User: Which surface of the target does this nanobody cover? The target is a DUF302 domain-containing protein from the PVC group.

Target sequence: MPTQLTAEDARQSLNAHVAAKGAEVFDKYGPHIGWKELQQILKDDDCVRYPCEIVFDSTRLQPGELANPVPKGAQPGDGFTMFVHPLFMTQLAQVPAVVLYQLVLVNYGVFASADDAETYGAAALGLSKDEYYARLCSLADELASCGCA

Starting nanobody: QVQLQESGGGLVQAGGSLRLSCAASGRTFSTYAMGWFRQAPGKEREFVAAINRNGGSTYDADSVKGRFAISRDNAKNTVYLQMNSLKPEDTAVYYCAALRAFQGLTSESGARYWGQGTQVTVSS

The predicted pose of the binder on its target:
């Protein structure tokens, strides 16, 4: 008989799972994941469960938000539009860090936490979680300083 | 590893002012954006104001715009909420939150740490 899992066991299991999935991304597409590699990742069924396309547009972003995946329809299979702040149109090399964070929401929806996203993105880029957090903070600072809101 | 403690709440007459403080303990205060949220009895917690890591950008809910001002002093590990022209509908428990700087600053989903809350009551 399978053992019934607690909510905390489920959260810990998902975090371990996304750590492993991130490591697979790093092994397949790393150590240097740029714009070209990101396009391949978005088309790789082993990395992204649902169709996902990037649009540089801030109208669906909250203040301070670097990117946001928005469902195209009522079902996850209808796909997502990944809105990325337009600042990054001229900094395509920075887009993988921003988008990989959000892929956990695409793949796992409301079950995923911000910590899961940090775990996944750090693993995918071959960074520690502290290094990844610092990079995301640096990008957010750049956004705030330019006044591009 | 960040602990947040709000202070400065209390009872005030409509039209009055209060300044809330949120003292943070921890070595990484400057790595967080900071926010204030509030919850009135029987209502969901709602966004009030947020400030980015260095204090250069602030964001206010429409319901408090022009009346409330958020600020921070990173040397003192403290964030403030100046509340002016208070109305009875501002009555709520006010919570300080440490927010991930790169997520939406007006949403609870980015909050990593929360304070215990301080009661603000505005009488007519």
């Amino acid at each position: 008989m399978p053992t019934q899992l607690t909510a905390e066991d489920a959260r810990q299991s998902l975090n371990a799972h996304v750590a492993a999935k991130g490591a697979e991304v790093f092994d397949k597409y790393g150590p240097h994941i740029g714009w070209k590699e990101l396009q391949q990742i978005l088309k790789d069924d082993d990395c992204v469960r649902y169709p996902c396309e990037i649009v540089f547009d801030s109208t669906r972003l909250q203040p301070g938000e670097l990117a946001n995946p928005v469902p195209k329809g009522a079902q996850p299979g209808d796909g997502f539009t990944m809105f990325v702040h337009p600042l990054f149109m001229t900094q395509l090399a920075q887009v993988p860090a921003v988008v990989l964070y959000q892929l956990v929401l695409v793949n796992y929806g409301v079950f995923a936490s911000a910590d899961d996203a940090e775990t996944y993105g750090a693993a995918a880029l071959g960074l520690s979680k502290d290094e990844y957090y610092a990079r995301l903070c640096s990008l957010a600072d750049e956004l705030a300083s330019c006044g591009c809101a | 590893q960040v602990q947040l403690q709000e202070s400065g709440g209390g009872l005030v007459q409509a039209g009055g002012s209060l300044r809330l403080s949120c003292a943070a303990s921890g070595r990484t205060f400057s790595t967080y954006a900071m926010g204030w949220f509030r919850q009135a009895p029987g209502k969901e917690r709602e966004f009030v104001a947020a400030i980015n890591r260095n204090g250069g950008s602030t964001y206010d809910a429409d319901s408090v715009k022009g009346r409330f001002a958020i600020s921070r002093d990173n040397a003192k590990n403290t964030v403030y909420l100046q509340m002016n022209s208070l109305k009875p509908e501002d009555t709520a428990v006010y919570y300080c939150a440490a927010l991930r700087a790169f997520q939406g600053l007006t949403s609870e989903s980015g909050a990593r740490y929360w304070g215990q809350g301080t009661q603000v009551t505005v009488s007519s």

Model: It covers a helical face and the neighboring target loop from Gln62 to Leu66. All structures and outcomes here are model predictions, so experiments might show something different. Numbering runs sequentially along each chain, with no antibody scheme.

In the binder's CDR3, Phe102 sits among target Leu66, Tyr101, Tyr133, Leu136 and Cys137. Binder Arg53 and Arg100 form salt bridges with target Asp141 and Glu118, respectively, while binder Tyr59, Leu105 and Thr106 meet the target loop at Pro63. This design is the first template, meaning the best design so far, on which each variant is built.

User: For binding to the target, is the R53S, R100K variant an upgrade or a downgrade?

Model: A large predicted downgrade. Besides their salt bridges, binder Arg53 in CDR2 rests on target Cys137, and binder Arg100 in CDR3 on target Ala114. Serine drops one charge, and lysine keeps the other with fewer hydrogen-bond donors. Both acid pairings may suffer, but the variant has no reliable pose to confirm this.

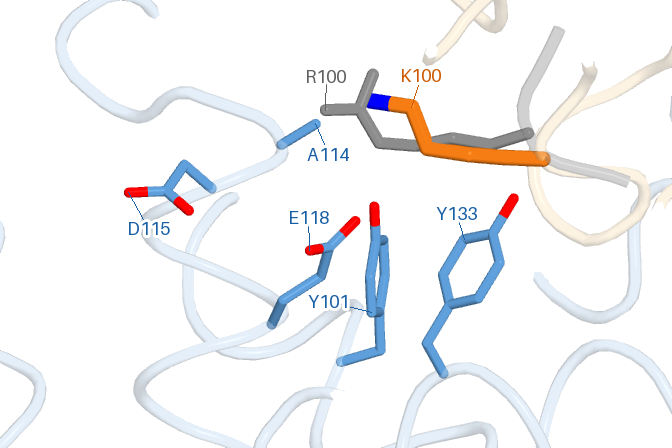
R100K is shown with the old side chain gray, the new one orange, and target residues including Ala114 and Glu118 blue. Dashes in these pictures mark polar contacts in a single prediction; the text goes by what most predictions agree on, which may be fewer bonds.

User: True or false: R53H with Q103M would cost the binder some of its binding.

Model: True, much of the predicted binding is lost. Histidine is shorter than arginine and mostly neutral, a poorer partner for target Asp141. Binder Gln103 in CDR3 hydrogen-bonds to target Tyr101, which methionine would do poorly. Both explanations are inferences, since the variant's placement is uncertain.

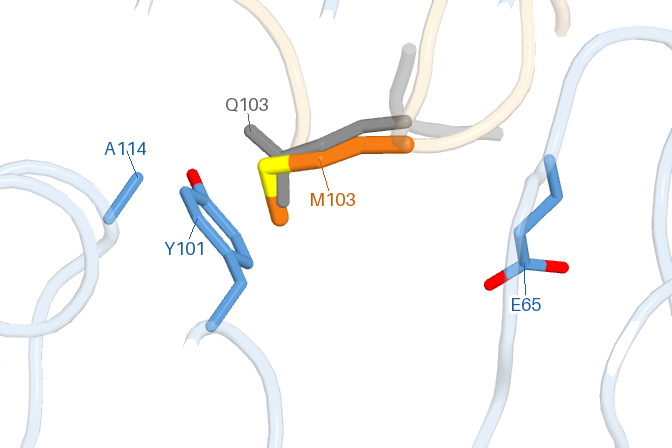
Q103M is shown beside target Glu65, Tyr101 and Ala114.

User: Explain whether the S57Y, R100S variant gains or loses affinity compared with the template.

Model: It loses a great deal of predicted affinity. Binder Ser57 in CDR2 only grazes target Ala144, whereas tyrosine reaches target Pro63 and Ala149. Binder Ser100 hydrogen-bonds to target Tyr101 but gives up the salt bridge to Glu118. The binder shifts, gaining hydrogen bonds to the target loop while losing the backbone bond from its Leu105 to target Pro63. The new contacts apparently cannot replace the old.

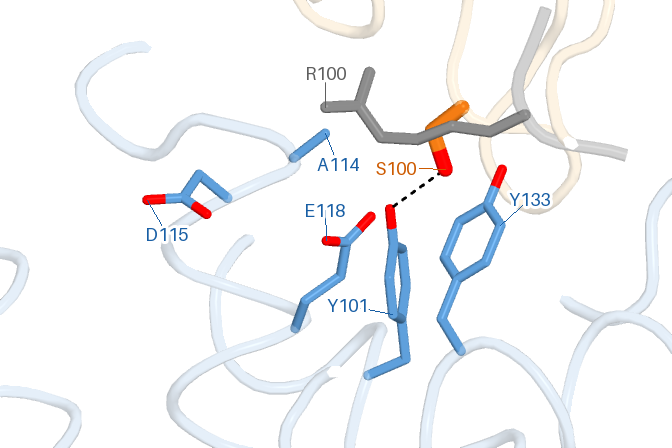
R100S is shown with target residues including Tyr101, Ala114 and Glu118.

User: Is Y59K with F102K an upgrade or a downgrade?

Model: A steep downgrade in the predictions. In the template, CDR2's Tyr59 lies against target Pro63, and binder Phe102 fills the hydrophobic patch. No dependable pose emerges with the lysines, plausibly because flexible, charged chains replace rings on nonpolar surfaces.

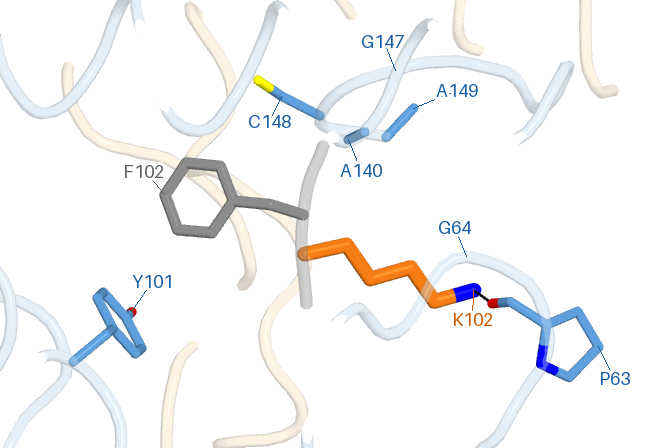
F102K is shown with target residues including Pro63, Tyr101 and Ala140.

User: True or false: Y32R with F102W would cost some binding.

Model: True, modelled binding falls sharply. Binder Tyr32 in CDR1 only brushes target Tyr133, and arginine puts a charge there. Tryptophan keeps binder position 102 aromatic but may be too bulky for the patch. The complex is too uncertain to say which substitution is responsible.

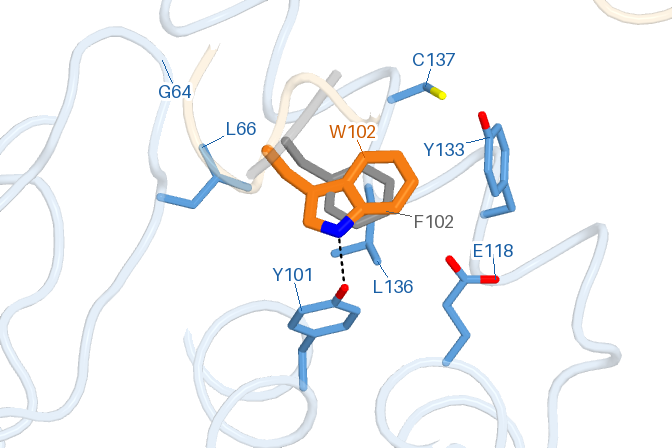
F102W is shown among target residues including Leu66, Tyr101, Tyr133 and Leu136.

User: Does the S57R, G104P variant gain or lose affinity?

Model: It loses predicted affinity. Binder Arg57 hydrogen-bonds to the backbone of target Ala144. In CDR3, Pro104 presses against target Gln62 and Glu65, which glycine hardly reaches. These added contacts do not explain the loss, though proline's rigidity could strain the binder's loop.

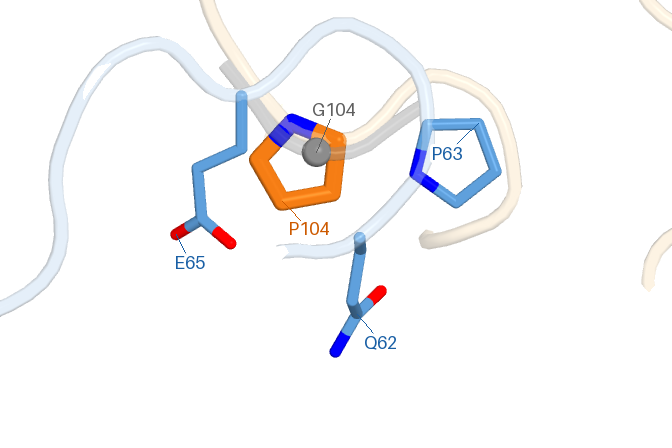
G104P is shown beside target Gln62, Pro63 and Glu65.

User: Is the Q103S, G104N variant an upgrade or a downgrade?

Model: A predicted upgrade, and it becomes the template. Binder Ser103 gives up glutamine's hydrogen bond and packing with target Tyr101, but binder Asn104 settles against target Gln62 and Glu65, polar neighbors that suit an amide. Target Tyr133 also gains packing from binder Arg100 and a hydrogen bond from the backbone of binder Ala101. Together these gains seem to outweigh the loss.

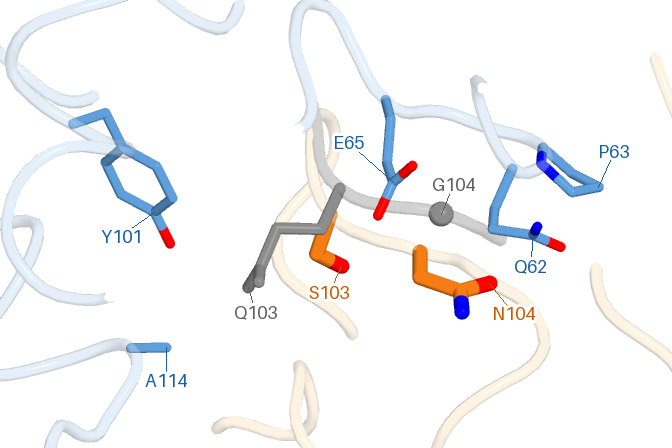
Q103S and G104N are shown with target residues including Gln62, Glu65 and Tyr101.

User: True or false: N52V with R100N would weaken binding.

Model: True, computed binding weakens. In CDR2, valine loses Asn52's faint contact with target Ala144. Binder Asn100 hydrogen-bonds to target Tyr101 and Glu118, but a neutral amide cannot keep the salt bridge. A new one, between binder Arg27 and target Asp130, apparently does not compensate.

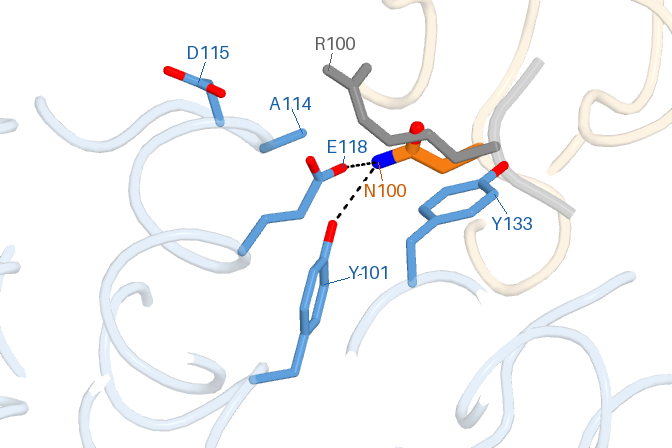
R100N is shown with target residues including Tyr101, Glu118 and Tyr133.

User: Explain whether T31W with S103E gains or loses affinity.

Model: It gains predicted affinity, so both substitutions join the template. In CDR1, Trp31 keeps threonine's backbone hydrogen bond to target Tyr133 and lays its broad ring against target Asp130 and Tyr133. Binder Glu103 restores the packing and hydrogen bond with target Tyr101 that serine lacks, and a carboxylate suits a tyrosine hydroxyl. Either change could drive the gain, which comes despite binder Ala101 losing its bond to target Tyr133.

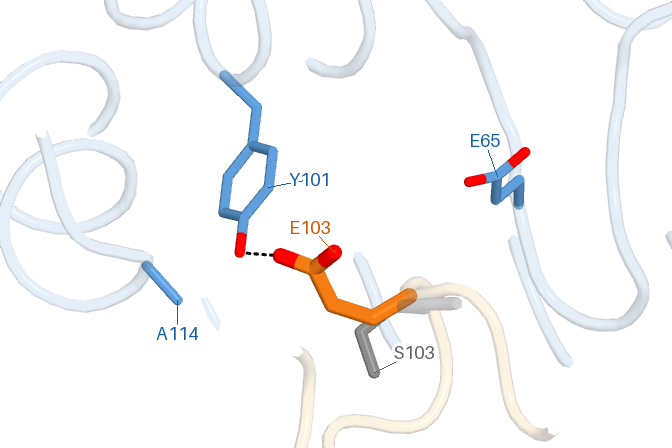
S103E is shown beside target Glu65, Tyr101 and Ala114.

User: Is F102D with E103S an upgrade or a downgrade?

Model: A severe predicted downgrade, with no trustworthy pose. Aspartate offers a charge to the hydrophobic patch that holds binder Phe102, and serine probably forfeits the bond to target Tyr101. An earlier template tolerates Ser103, so the aspartate is the likelier cause.

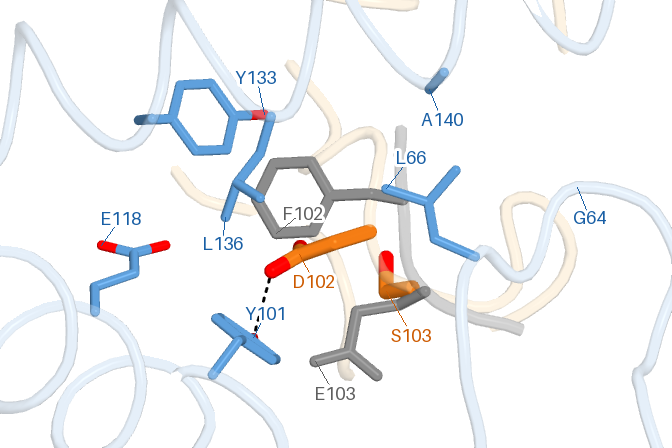
F102D and E103S are shown with target residues including Leu66, Tyr101 and Tyr133.

User: True or false: Y32S with T106I would cost the binder some binding.

Model: True, a large loss is predicted. In this template, binder Tyr32 leans on target Tyr133, and CDR3's Thr106 on target Pro63. Serine removes a ring, and isoleucine trades a hydroxyl for nonpolar bulk. Either might disturb the fit, but the variant cannot be placed with confidence.

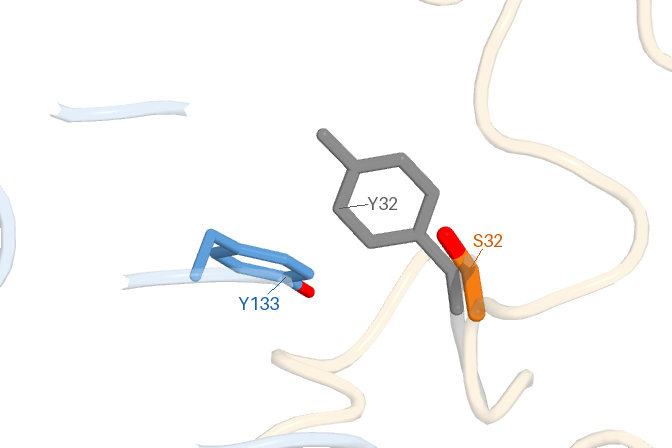
Y32S is shown near target Tyr133, with the variant laid onto the template's pose.

User: Does the A101Y, L105V variant gain or lose affinity?

Model: It loses predicted affinity heavily. In the binder's CDR3, tyrosine replaces the lightly touching Ala101 and meets target Ala140 and Asp141. However, binder Val105 loses leucine's packing against target Pro63 and Gly64, along with the backbone bond to Pro63. Binder Arg53 and Thr106 also lose packing, suggesting that the larger ring or the branched valine unseats its neighbors.

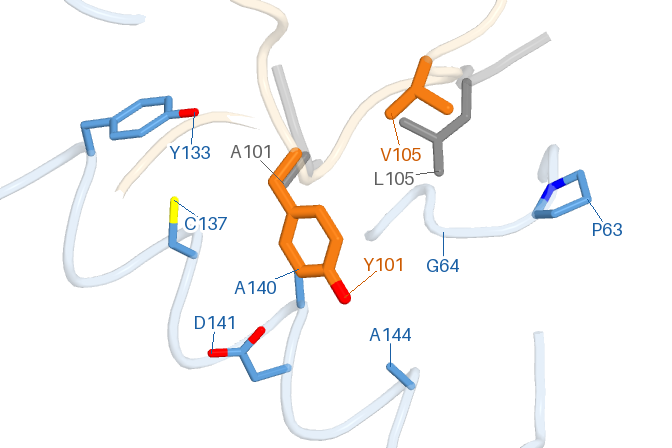
A101Y and L105V are shown with target residues including Pro63, Gly64, Ala140 and Asp141.

User: Is the S57M, G110S variant an upgrade or a downgrade?

Model: An upgrade in modelled binding, and both substitutions carry forward. Binder Ser57 has no stable contact in the template, while methionine reaches target Ala144, a nonpolar match. Binder position 110 in CDR3 makes no lasting contact either way. Methionine is therefore the more plausible contributor, though it is not tested alone.

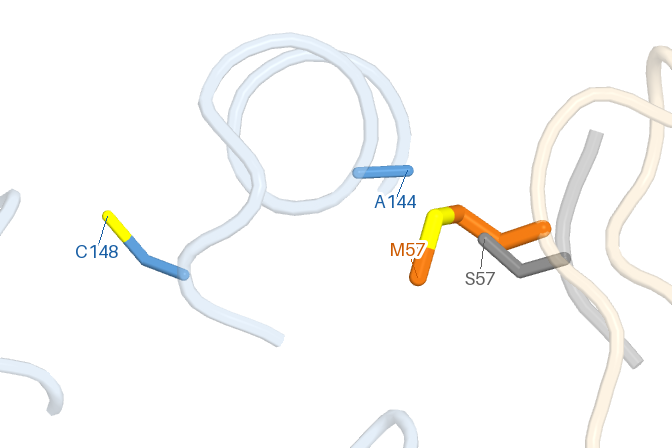
S57M is shown beside target Ala144 and Cys148.

User: True or false: A101L with N104Q would reduce binding.

Model: True, expected binding drops greatly, and the pose is unresolved. Binder Ala101 skims target Gly64, Tyr133, Cys137 and Ala140, perhaps leaving little room for leucine. Glutamine lengthens the amide that sits against target Gln62 and Glu65, which may also spoil the fit.

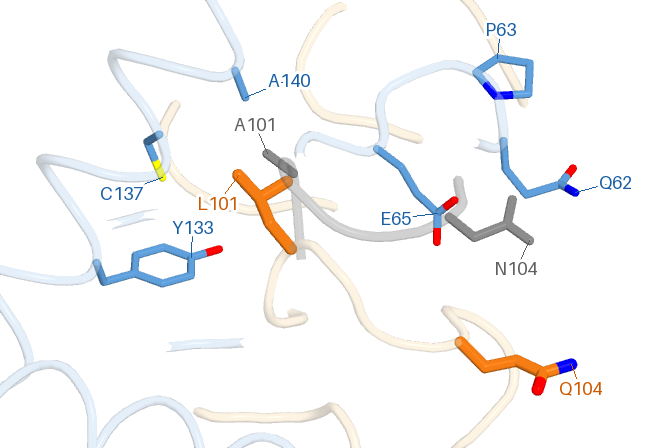
A101L and N104Q are shown with target residues including Gln62, Glu65, Tyr133 and Ala140.

User: Explain whether M57T with N104G gains or loses affinity.

Model: It loses computed affinity. Binder Thr57 scarcely reaches target Ala144, and binder Gly104 has no side chain to rest on target Gln62 and Glu65. Binder Leu105 also comes away from target Gly64. The reduced packing probably accounts for the loss.

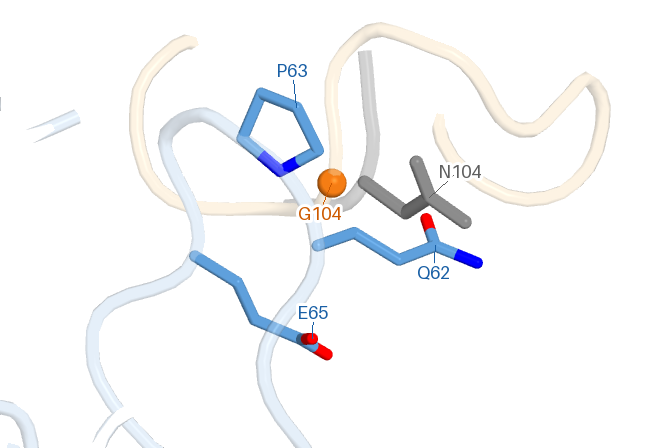
N104G is shown beside target Gln62, Pro63 and Glu65.

User: Is the W31T, L99R variant an upgrade or a downgrade?

Model: A large predicted downgrade. Binder Thr31 retains the backbone bond and packing with target Tyr133 but loses target Asp130. In CDR3, Leu99 lightly touches target Tyr133, whereas arginine finds no steady partner on the target. These modest changes hardly explain so large a drop, although the new charge might disturb the binder's own loop.

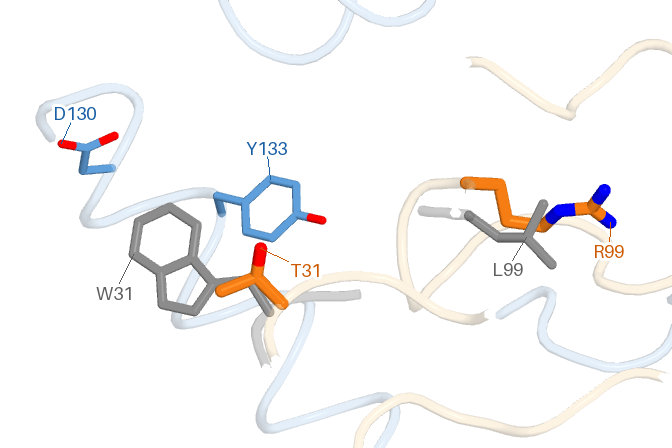
W31T and L99R are shown with target Asp130 and Tyr133.

User: Which design is best overall?

Model: The one carrying T31W, S57M, Q103E, G104N and G110S. It is predicted to bind far better than the starting nanobody, and its interface is confidently modelled.

Final sequence: QVQLQESGGGLVQAGGSLRLSCAASGRTFSWYAMGWFRQAPGKEREFVAAINRNGGMTYDADSVKGRFAISRDNAKNTVYLQMNSLKPEDTAVYYCAALRAFENLTSESSARYWGQGTQVTVSS

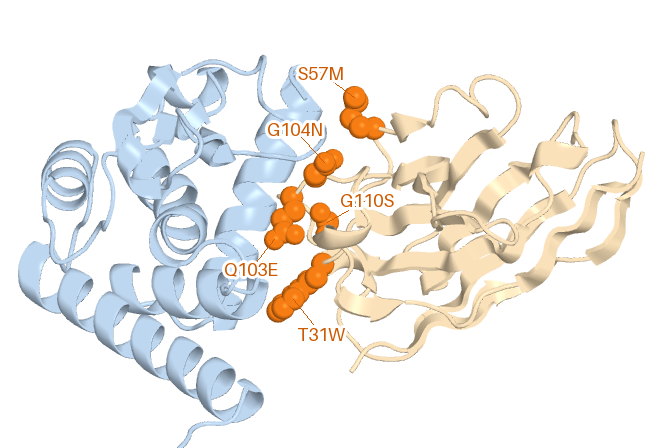
The whole final complex is shown with the target pale blue, the binder pale orange, and side chains that differ from the start as orange spheres.

User: What does this target want from a binder?

Model: The predictions favor phenylalanine at binder position 102 for the hydrophobic patch, with arginines at 53 and 100 pairing with target Asp141 and Glu118. Along the target loop, they favor binder Tyr59, Leu105 and Thr106 around Pro63, plus a short amide at binder position 104. They also favor a broad aromatic at binder position 31, a long nonpolar chain at 57, and a hydrogen-bond acceptor at 103 that reaches target Tyr101.

Because the substitutions come in pairs, these individual preferences remain inferences. On the binder, the predictions argue against replacing either arginine, putting charge or extra bulk at 102, enlarging Ala101, swapping out Tyr32, or disturbing the backbone bond from Leu105 to target Pro63.